# Fitting a nanobody to a zinc-finger protein's helix and strands

The chemical problem at this site was how to cover exposed hydrophobic side chains while accommodating the charges beside them. The target, a transcription factor zinc-finger domain-containing protein from Bacillota, presented a helix mixing nonpolar residues with glutamates, next to strands carrying both acidic and basic groups.

Target sequence: MEFEKGSTRIYRCPICQVDTPHSIRGQRGETYAVLCTNCEGGALVNEDDLRLYQLRWEEELREILDSLERETTEGGYEDI

Starting nanobody: QVQLQESGGGLVQPGGSLRLSCAASGSIFFPIAMGWYRQTPGNQRELVATIVGGSKKLYADSLKGRFTISRENAENTVYLQMNSLKPEDTAIYYCKYLRYLGIGRRQEYWGQGTQVTVSS

The two are predicted to dock like this:
Amino acid sequence: MEFEKGSTRIYRCPICQVDTPHSIRGQRGETYAVLCTNCEGGALVNEDDLRLYQLRWEEELREILDSLERETTEGGYEDI
Amino acid sequence: QVQLQESGGGLVQPGGSLRLSCAASGSIFFPIAMGWYRQTPGNQRELVATIVGGSKKLYADSLKGRFTISRENAENTVYLQMNSLKPEDTAIYYCKYLRYLGIGRRQEYWGQGTQVTVSS
């Protein structure tokens, strides 16, 4: 089971109209049952769609981390 | 909308400690980053510490491990423990909250700031 039951993954919630962490509730074939952790709305998600979403999320998170890591080393300290 | 309430600032002697807190309320959704910046007059705000993805902690290199950031996810509250304070740490400390809504959809929120003064 690529997405373990009880773990969370970022996915689009159509009720909240934003991406939220979704709890993985179970799997049947290539279909996962997930719940939005914000509104508890349920969805059935194809394994390939869920995997693609995780790749896009990981790229976004890396970009945010890289930006913040640059701030930890960028100037200002010599001027304080 | 997100509102940030900072507390814990004040006057402290060199070598002392303070604990800042910042509570977020409103439409929280997913706080991909919460952290602290500080600013002295005439200068830009500089990063002090931040938590990313709920667990990855980043600190400004120059703080030499004197500060510790932590987060209470259930209450959307972030803390900054500041130890071994020096006069150079005197600044207004601002809480920053980065809300993640989707790919390319991020929103920044800032608190009003809390003054920290380190002086004998």

All structures and outcomes here were predicted by a model, not measured in an experiment. Numbering is sequential along each chain, rather than following an antibody scheme. Each round was built on and compared with the reference, meaning the best design so far, and its swaps were kept only if it improved on that design.

## CDR3 between the helix and strands

Round 1 tried Tyr100→Ile/Arg105→Leu. The tyrosine had rested against target Trp57 and Glu60, while the arginine hydrogen-bonded to the backbone of target Gln17, close to the like charge of Arg12. The variant was predicted to bind worse. Ile100 touched target Trp57 and Ile64, Leu105 found no steady partner, and binder Gly104 lost its backbone hydrogen bond to target Glu60. The lost polar contacts may have outweighed any relief from repulsion.

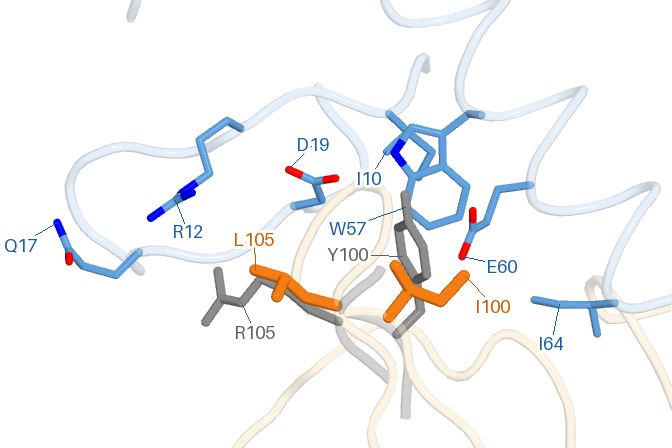
Tyr100→Ile/Arg105→Leu near target Arg12, Gln17, Trp57 and Glu60, with old side chains gray, new ones orange and target residues blue. Each close-up shows one of several predicted models, with close polar atoms joined by dashes; some don't hold up in repeat predictions, and the text doesn't count them.

Round 2 made Gly102→Phe/Gly104→Tyr. Gly102 had grazed target Asp19 and Glu60, and Gly104 had supplied that backbone bond. A large predicted loss followed, with no reliable placement of the binder. Two aromatic rings may have crowded the loop or changed its shape.

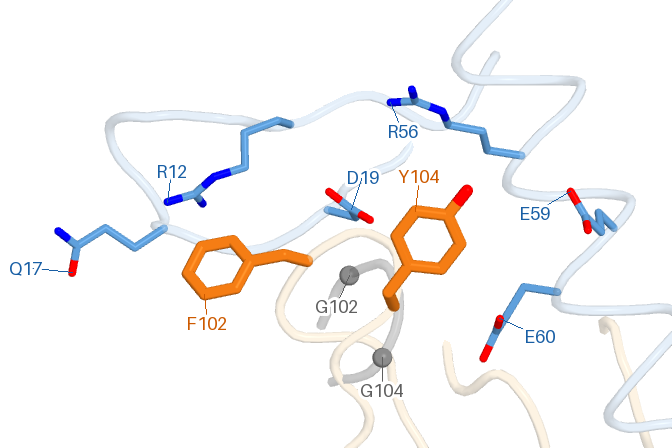
Gly102→Phe/Gly104→Tyr with target Arg12, Asp19, Arg56 and Glu60.

Round 3 spanned all three CDRs with Phe29→Trp/Val52→Ser/Tyr100→Lys. On the target, Phe29 had covered Val18 and Asn38, Val52 had met Leu65, and Tyr100 had met Trp57 and Glu60. These swaps were predicted to destabilize the complex. Lys100 formed a salt bridge to target Glu60, but binder Arg106 lost its own, and Trp29 and Ser52 made only glancing contact. Trading salt bridges probably did little to repay the lost packing.

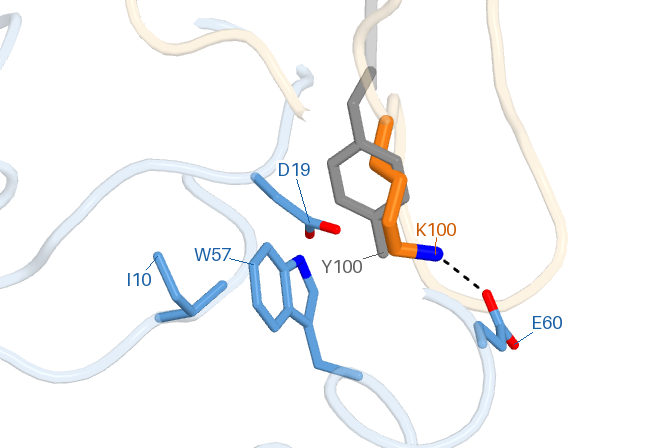
Tyr100→Lys beside target Asp19, Trp57 and Glu60.

## The loops against the hydrophobic surfaces

In round 4, Phe30→Val/Lys56→Val replaced a CDR1 ring lying on target Ile10, Pro21 and Trp57, and a CDR2 lysine lying on target Leu65. The design was predicted to bind more weakly. Val56 preserved the leucine contact, but Val30 reached only the proline, suggesting that valine was too short there.

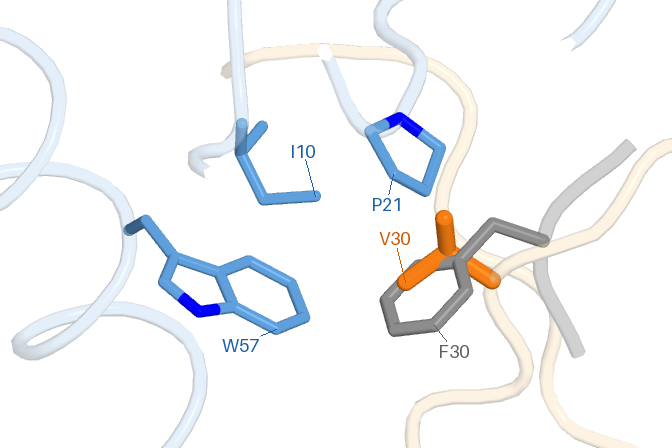
Phe30→Val with target Ile10, Pro21 and Trp57.

Round 5 combined Tyr59→Asp/Leu101→Phe/Gly102→Pro. Leu101 had touched target Val18 and hydrogen-bonded, backbone to backbone, with Asp19. Tyr59 in CDR2 had only brushed target Thr72, as Gly102 had target Asp19 and Glu60. This variant was predicted to bind far worse and had no trustworthy pose. Proline might have distorted the neighboring backbone pairing, though its effect was not isolated.

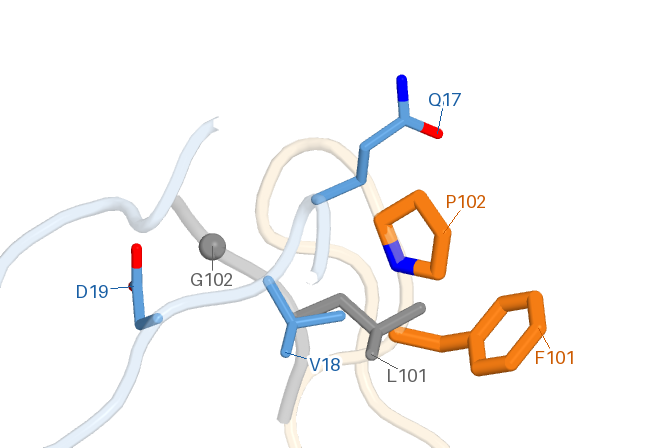
Leu101→Phe/Gly102→Pro alongside target Gln17, Val18 and Asp19.

Round 6 brought Ile32→Thr/Val52→Trp/Tyr59→Gln. Ile32 in CDR1 had nestled among target Trp57, Leu61 and Ile64, with the other two farther along the helix at target Leu65 and Thr72. The predicted loss was large, and the binding geometry was uncertain. Placing a hydroxyl in that nonpolar patch was one plausible cost.

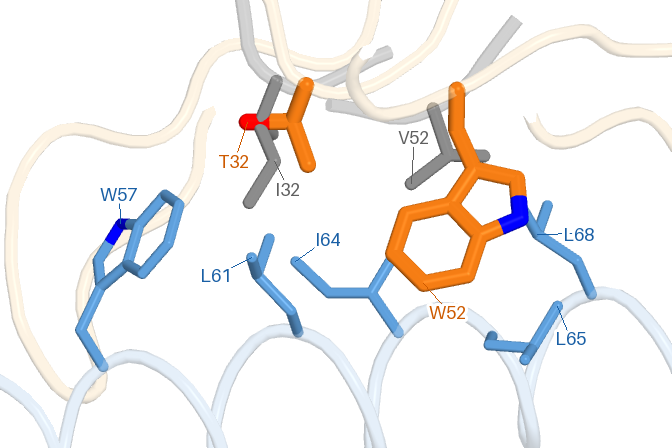
Ile32→Thr/Val52→Trp against target Trp57, Leu61, Ile64 and Leu65.

Round 7 used Phe30→Leu/Ile32→Lys/Tyr59→Asn, changing both CDR1 neighbors of target Trp57 and the light contact with target Thr72. The set was predicted to destabilize the complex severely. No dependable pose emerged, but burying a lysine's charge among hydrophobic residues would be expected to be expensive.

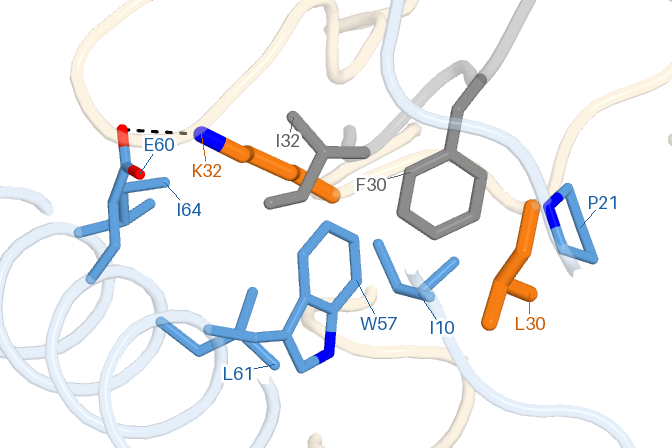
Phe30→Leu/Ile32→Lys near target Pro21, Trp57, Leu61 and Ile64.

Round 8 tested Phe29→Pro/Tyr100→Phe/Leu101→Ile. Phe29 and Leu101 had shared target Val18, while Tyr100 lay on target Trp57 and Glu60. The result was predicted to bind much more weakly. Pro29 let go of the valine, and binder Leu47 left target Thr72. Yet Phe100 added target Asp19 and Ile64, and the Ile101 backbone bonded to target Arg12 instead of Asp19. The contacts did not readily explain so large a drop.

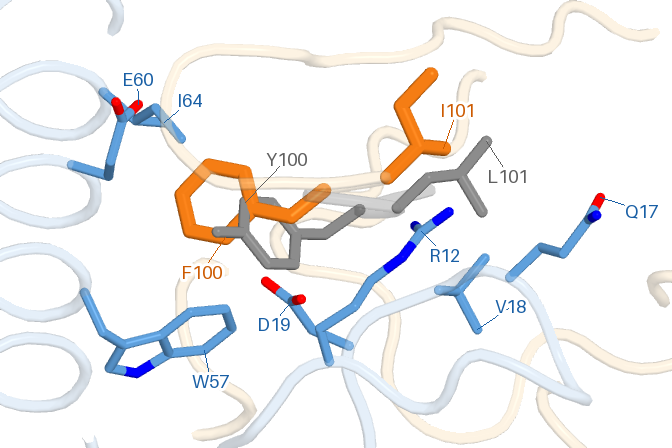
Tyr100→Phe/Leu101→Ile among target Arg12, Val18, Asp19 and Trp57.

## Along the helix toward the tail

Round 9 introduced Thr50→His/Tyr59→Asn/Arg106→Lys. The two CDR2 residues had skimmed target Leu68 and Thr72, respectively, while Arg106 paired with target Glu60 and leaned on Ile64. The outcome was a predicted loss. Lys106 kept the arginine's contacts and His50 settled against the leucine, but the backbone hydrogen bonds from binder Asp61 to target Thr72 and binder Gly104 to target Glu60 disappeared. Those may have mattered more than the added packing.

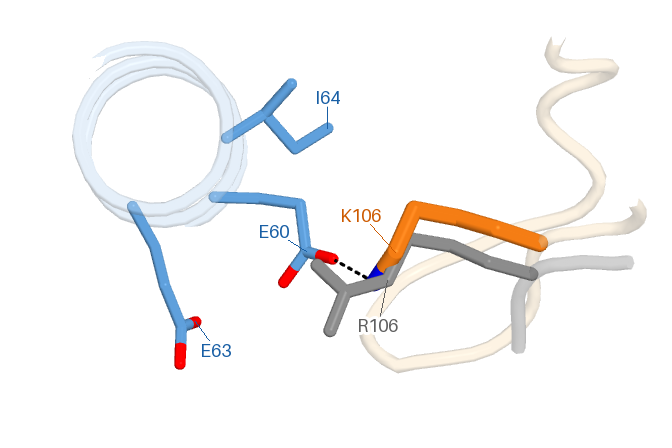
Arg106→Lys with target Glu60, Glu63 and Ile64.

In round 10, Leu58→Pro/Tyr100→Asn replaced the CDR2 leucine on target Leu68 and Glu69 and the ring on target Trp57 and Glu60. The pair was predicted to bind far worse, and the binder could not be placed with confidence. Weakening two separate holds on the helix was a likely cause.

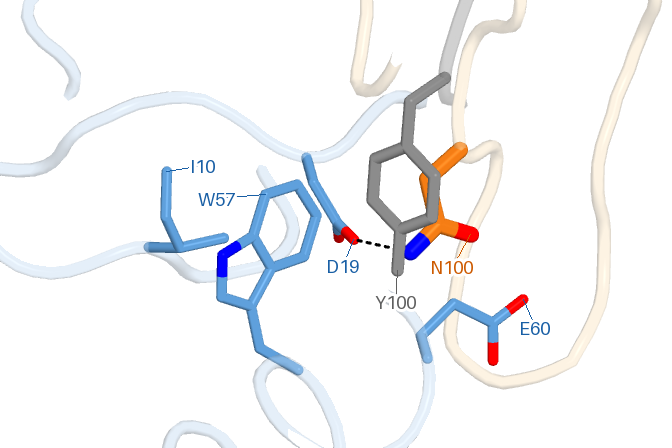
Tyr100→Asn near target Asp19, Trp57 and Glu60.

Round 11 made Phe29→Glu/Ile32→Ser/Tyr100→Thr, at positions that had covered target Val18 and the patch around Trp57. This was predicted to destabilize the complex greatly. Thr100 still touched target Trp57 and hydrogen-bonded to Glu60, but Glu29 and Ser32 scarcely reached their partners, and binder Asp61 and Leu101 lost their backbone bonds. The polar replacements probably buried too little hydrophobic surface.

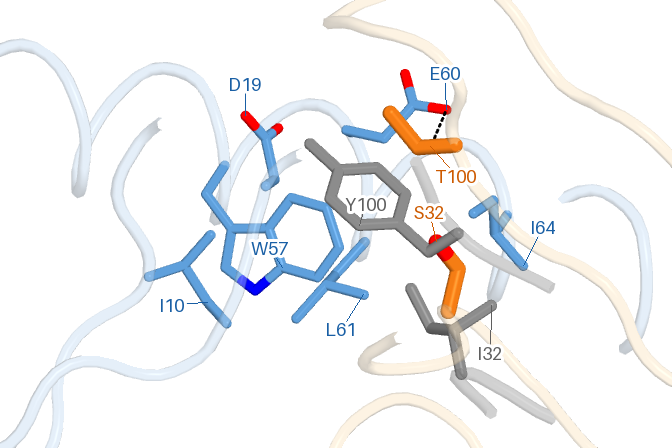
Ile32→Ser/Tyr100→Thr beside target Trp57, Glu60, Leu61 and Ile64.

Round 12 tried Val52→Trp/Tyr100→Asn/Gly102→Asn, where the old residues had met target Leu65, Trp57 and, faintly, Asp19, respectively. The variant was predicted to bind much worse, and its pose shifted. Trp52 spread across target Leu61, Leu65 and Leu68, Asn100 hydrogen-bonded to target Asp19, and Asn102 made only light contacts. CDR2 reached the target's tail, but binder Ile32 lost target Leu61, so the new contacts may have come at the expense of the original fit.

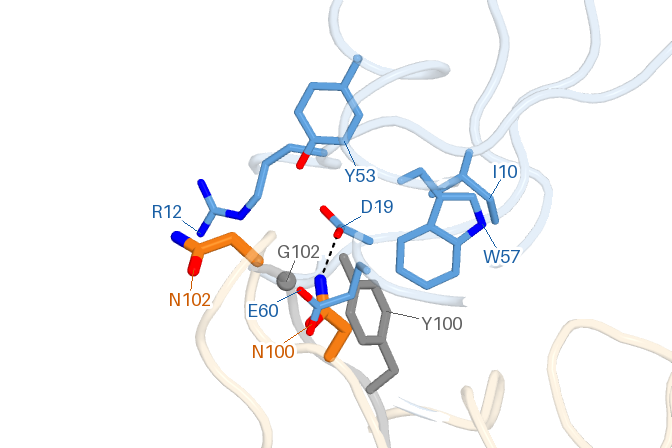
Tyr100→Asn/Gly102→Asn with target Arg12, Asp19, Tyr53 and Trp57.

Round 13 paired Tyr59→Trp/Arg106→Glu, altering the faint touch on target Thr72 and the salt bridge to target Glu60. A predicted loss resulted. Trp59 gained a backbone bond to target Gly76 and packing against Glu78, but Glu106 put a negative charge beside target Glu60. That repulsion, plus lost backbone bonds at binder Asp61 and Gly104, probably outweighed the tail contacts.

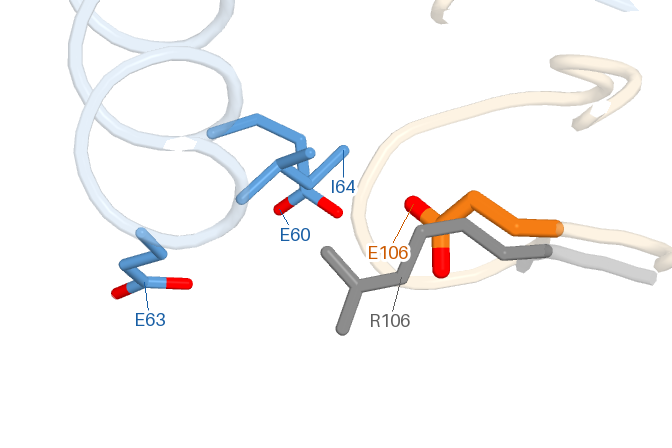
Arg106→Glu near target Glu60, Glu63 and Ile64.

## Around target Trp57 and the neighboring strands

Round 14 combined Phe30→Ile/Ala33→Pro/Ile103→Asp. Phe30 had covered target Ile10, Pro21 and Trp57, Ala33 had grazed target Leu68, and Ile103 had lain along target Arg56 and Glu60. The design was predicted to bind far more weakly, with no reliable pose. Proline could have strained CDR1, and aspartate could have been repelled by the target's glutamate.

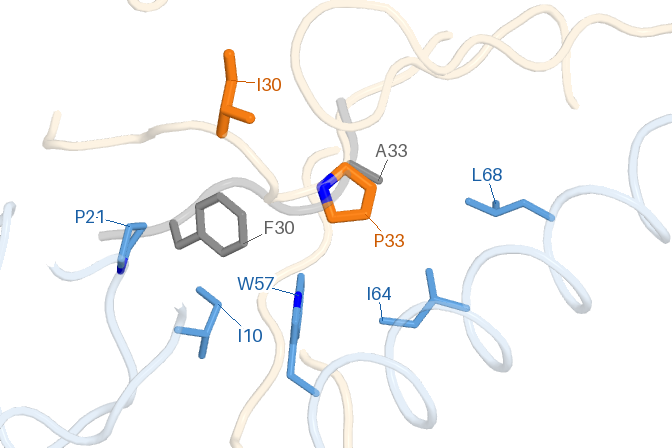
Phe30→Ile/Ala33→Pro, laid onto the earlier design's pose, with target Ile10, Pro21, Trp57 and Leu68.

Round 15 tested Ile32→His/Tyr100→Thr/Arg105→Glu, replacing two neighbors of target Trp57 and the partner of target Gln17. It was predicted to bind worse. His32 kept target Trp57 and Ile64 but missed Leu61, Thr100 left the helix to hydrogen-bond with target Asp19, and Glu105 formed no bridge to target Arg12. Thinner coverage of the helix seemed a likely cost.

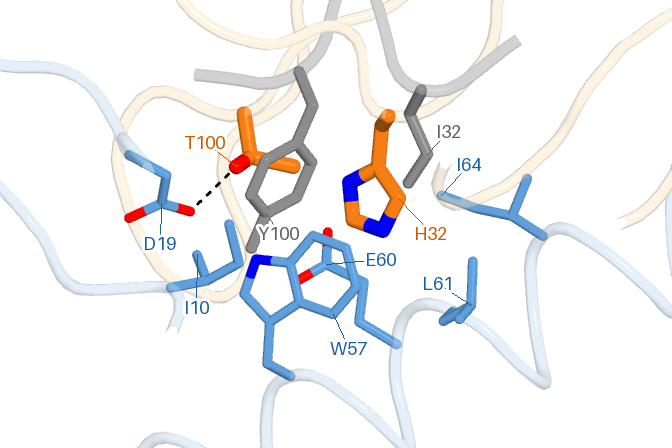
Ile32→His/Tyr100→Thr among target Asp19, Trp57, Leu61 and Ile64.

Round 16 made Phe29→Ile/Tyr100→Trp/Gly102→Glu. Phe29 had touched target Val18 and Asn38, Tyr100 had touched target Trp57 and Glu60, and Gly102 had skimmed target Asp19 and Glu60. This variant was predicted to bind more tightly and replaced the starting design as the reference.

Trp100 kept the helix contacts while also packing against and hydrogen-bonding to target Asp19. Glu102 formed a salt bridge with target Arg12, and binder Ile103 gained target Tyr53, Trp57 and a backbone bond to Asp19. Ile29 had no steady partner. An indole offers both a broad face and an NH donor, which plausibly suited this mixed surface, although no swap could be credited alone.

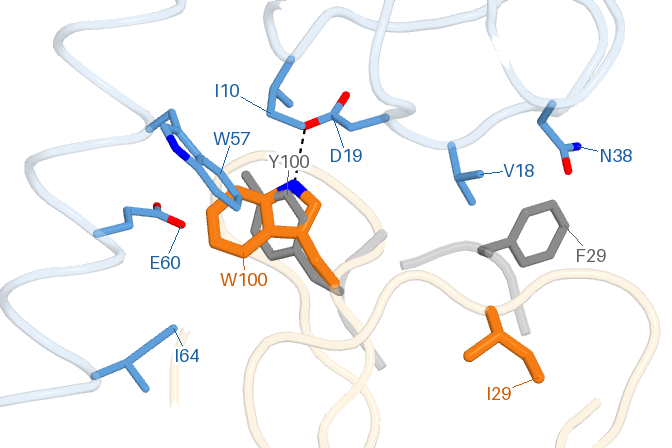
Phe29→Ile/Tyr100→Trp with target Val18, Asp19, Asn38, Trp57 and Glu60.

Round 17 tried Phe30→Leu/Gly53→Ile. In the new reference, Phe30 touched only target Pro21, and Gly53 in CDR2 had no consistent contact. The swaps were predicted to stabilize the complex, and both were kept. Leu30 fitted against target Ile10, Asp19, Thr20 and Pro21, while Ile53 reached target Trp57 and Leu61. Binder Lys56 traded target Leu65 for a salt bridge to Glu69.

Fuller hydrophobic coverage probably helped. Leu30 had also appeared in round 7, so that loss may have reflected its companion swaps or the different background.

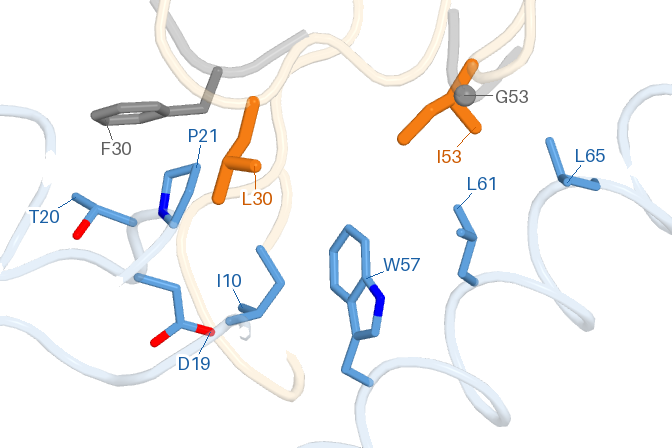
Phe30→Leu/Gly53→Ile near target Ile10, Pro21, Trp57 and Leu61.

Round 18 introduced Ile28→Leu/Pro31→Leu/Lys57→Thr, at CDR1 and CDR2 positions with no steady target contact. The outcome was a predicted gain, and all three were retained. The new residues also stayed off the target, but binder Ile32 regained target Trp57 and Leu61, contacts missing in the reference. A change in loop shape was possible, though direct contacts at the swapped positions explained nothing.

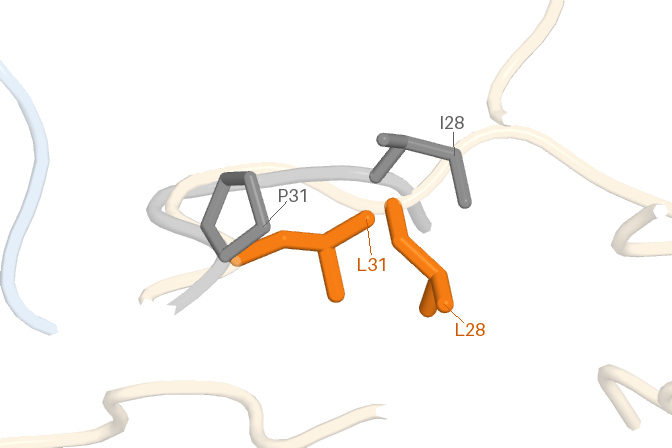
Ile28→Leu/Pro31→Leu, with no target residue close enough to draw.

## The interface as a whole

The round 18 design was the best overall, with a confidently modelled interface, and was predicted to bind far better than the start. It carried Ile28→Leu/Phe29→Ile/Phe30→Leu/Pro31→Leu in CDR1, Gly53→Ile/Lys57→Thr in CDR2 and Tyr100→Trp/Gly102→Glu in CDR3.

Final nanobody: QVQLQESGGGLVQPGGSLRLSCAASGSLILLIAMGWYRQTPGNQRELVATIVIGSKTLYADSLKGRFTISRENAENTVYLQMNSLKPEDTAIYYCKYLRWLEIGRRQEYWGQGTQVTVSS

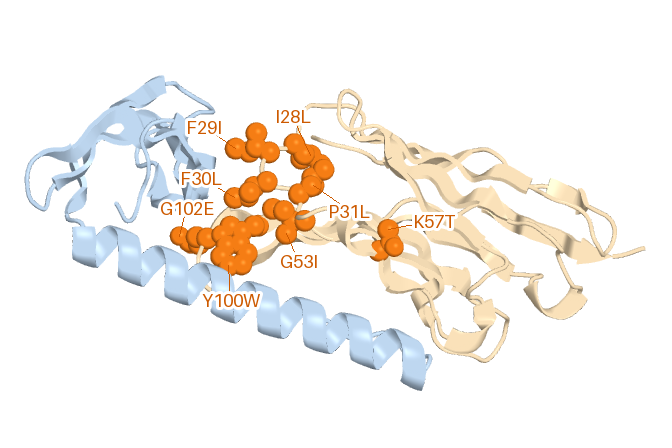
The final complex, with the target pale blue, the binder pale orange and side chains that differ from the start as orange spheres.

The predictions favored hydrophobic coverage of the target helix around Trp57, Leu61 and Ile64, supplied by isoleucines at binder positions 32, 53 and 103 and a tryptophan at 100 that also reached target Asp19. On the strands, they favored aliphatic side chains: binder Leu30 against target Ile10 and Pro21, binder Leu101 against target Val18, and binder Ile29, which finally lay against target Thr20 and nearby Asn38. Farther along the helix, binder Val52 and Leu58 covered target Leu65 and Leu68, while framework Tyr37, Leu47 and Asp61 held target Glu71 and Thr72.

Around that packing, the favored design matched charges, pairing binder Glu102, Arg106 and Lys56 with target Arg12, Glu60 and Glu69, respectively. It also preserved the backbone hydrogen bonds of binder Asp61, Leu101 and Gly104.

On the binder, the predictions argued against polar residues at 32, smaller replacements for tyrosine at 100, acids facing target Glu60, paired aromatics at 102 and 104, and new prolines in the contacting loops. Every round changed several residues together, so these preferences are best read as patterns across combinations rather than verdicts on single swaps.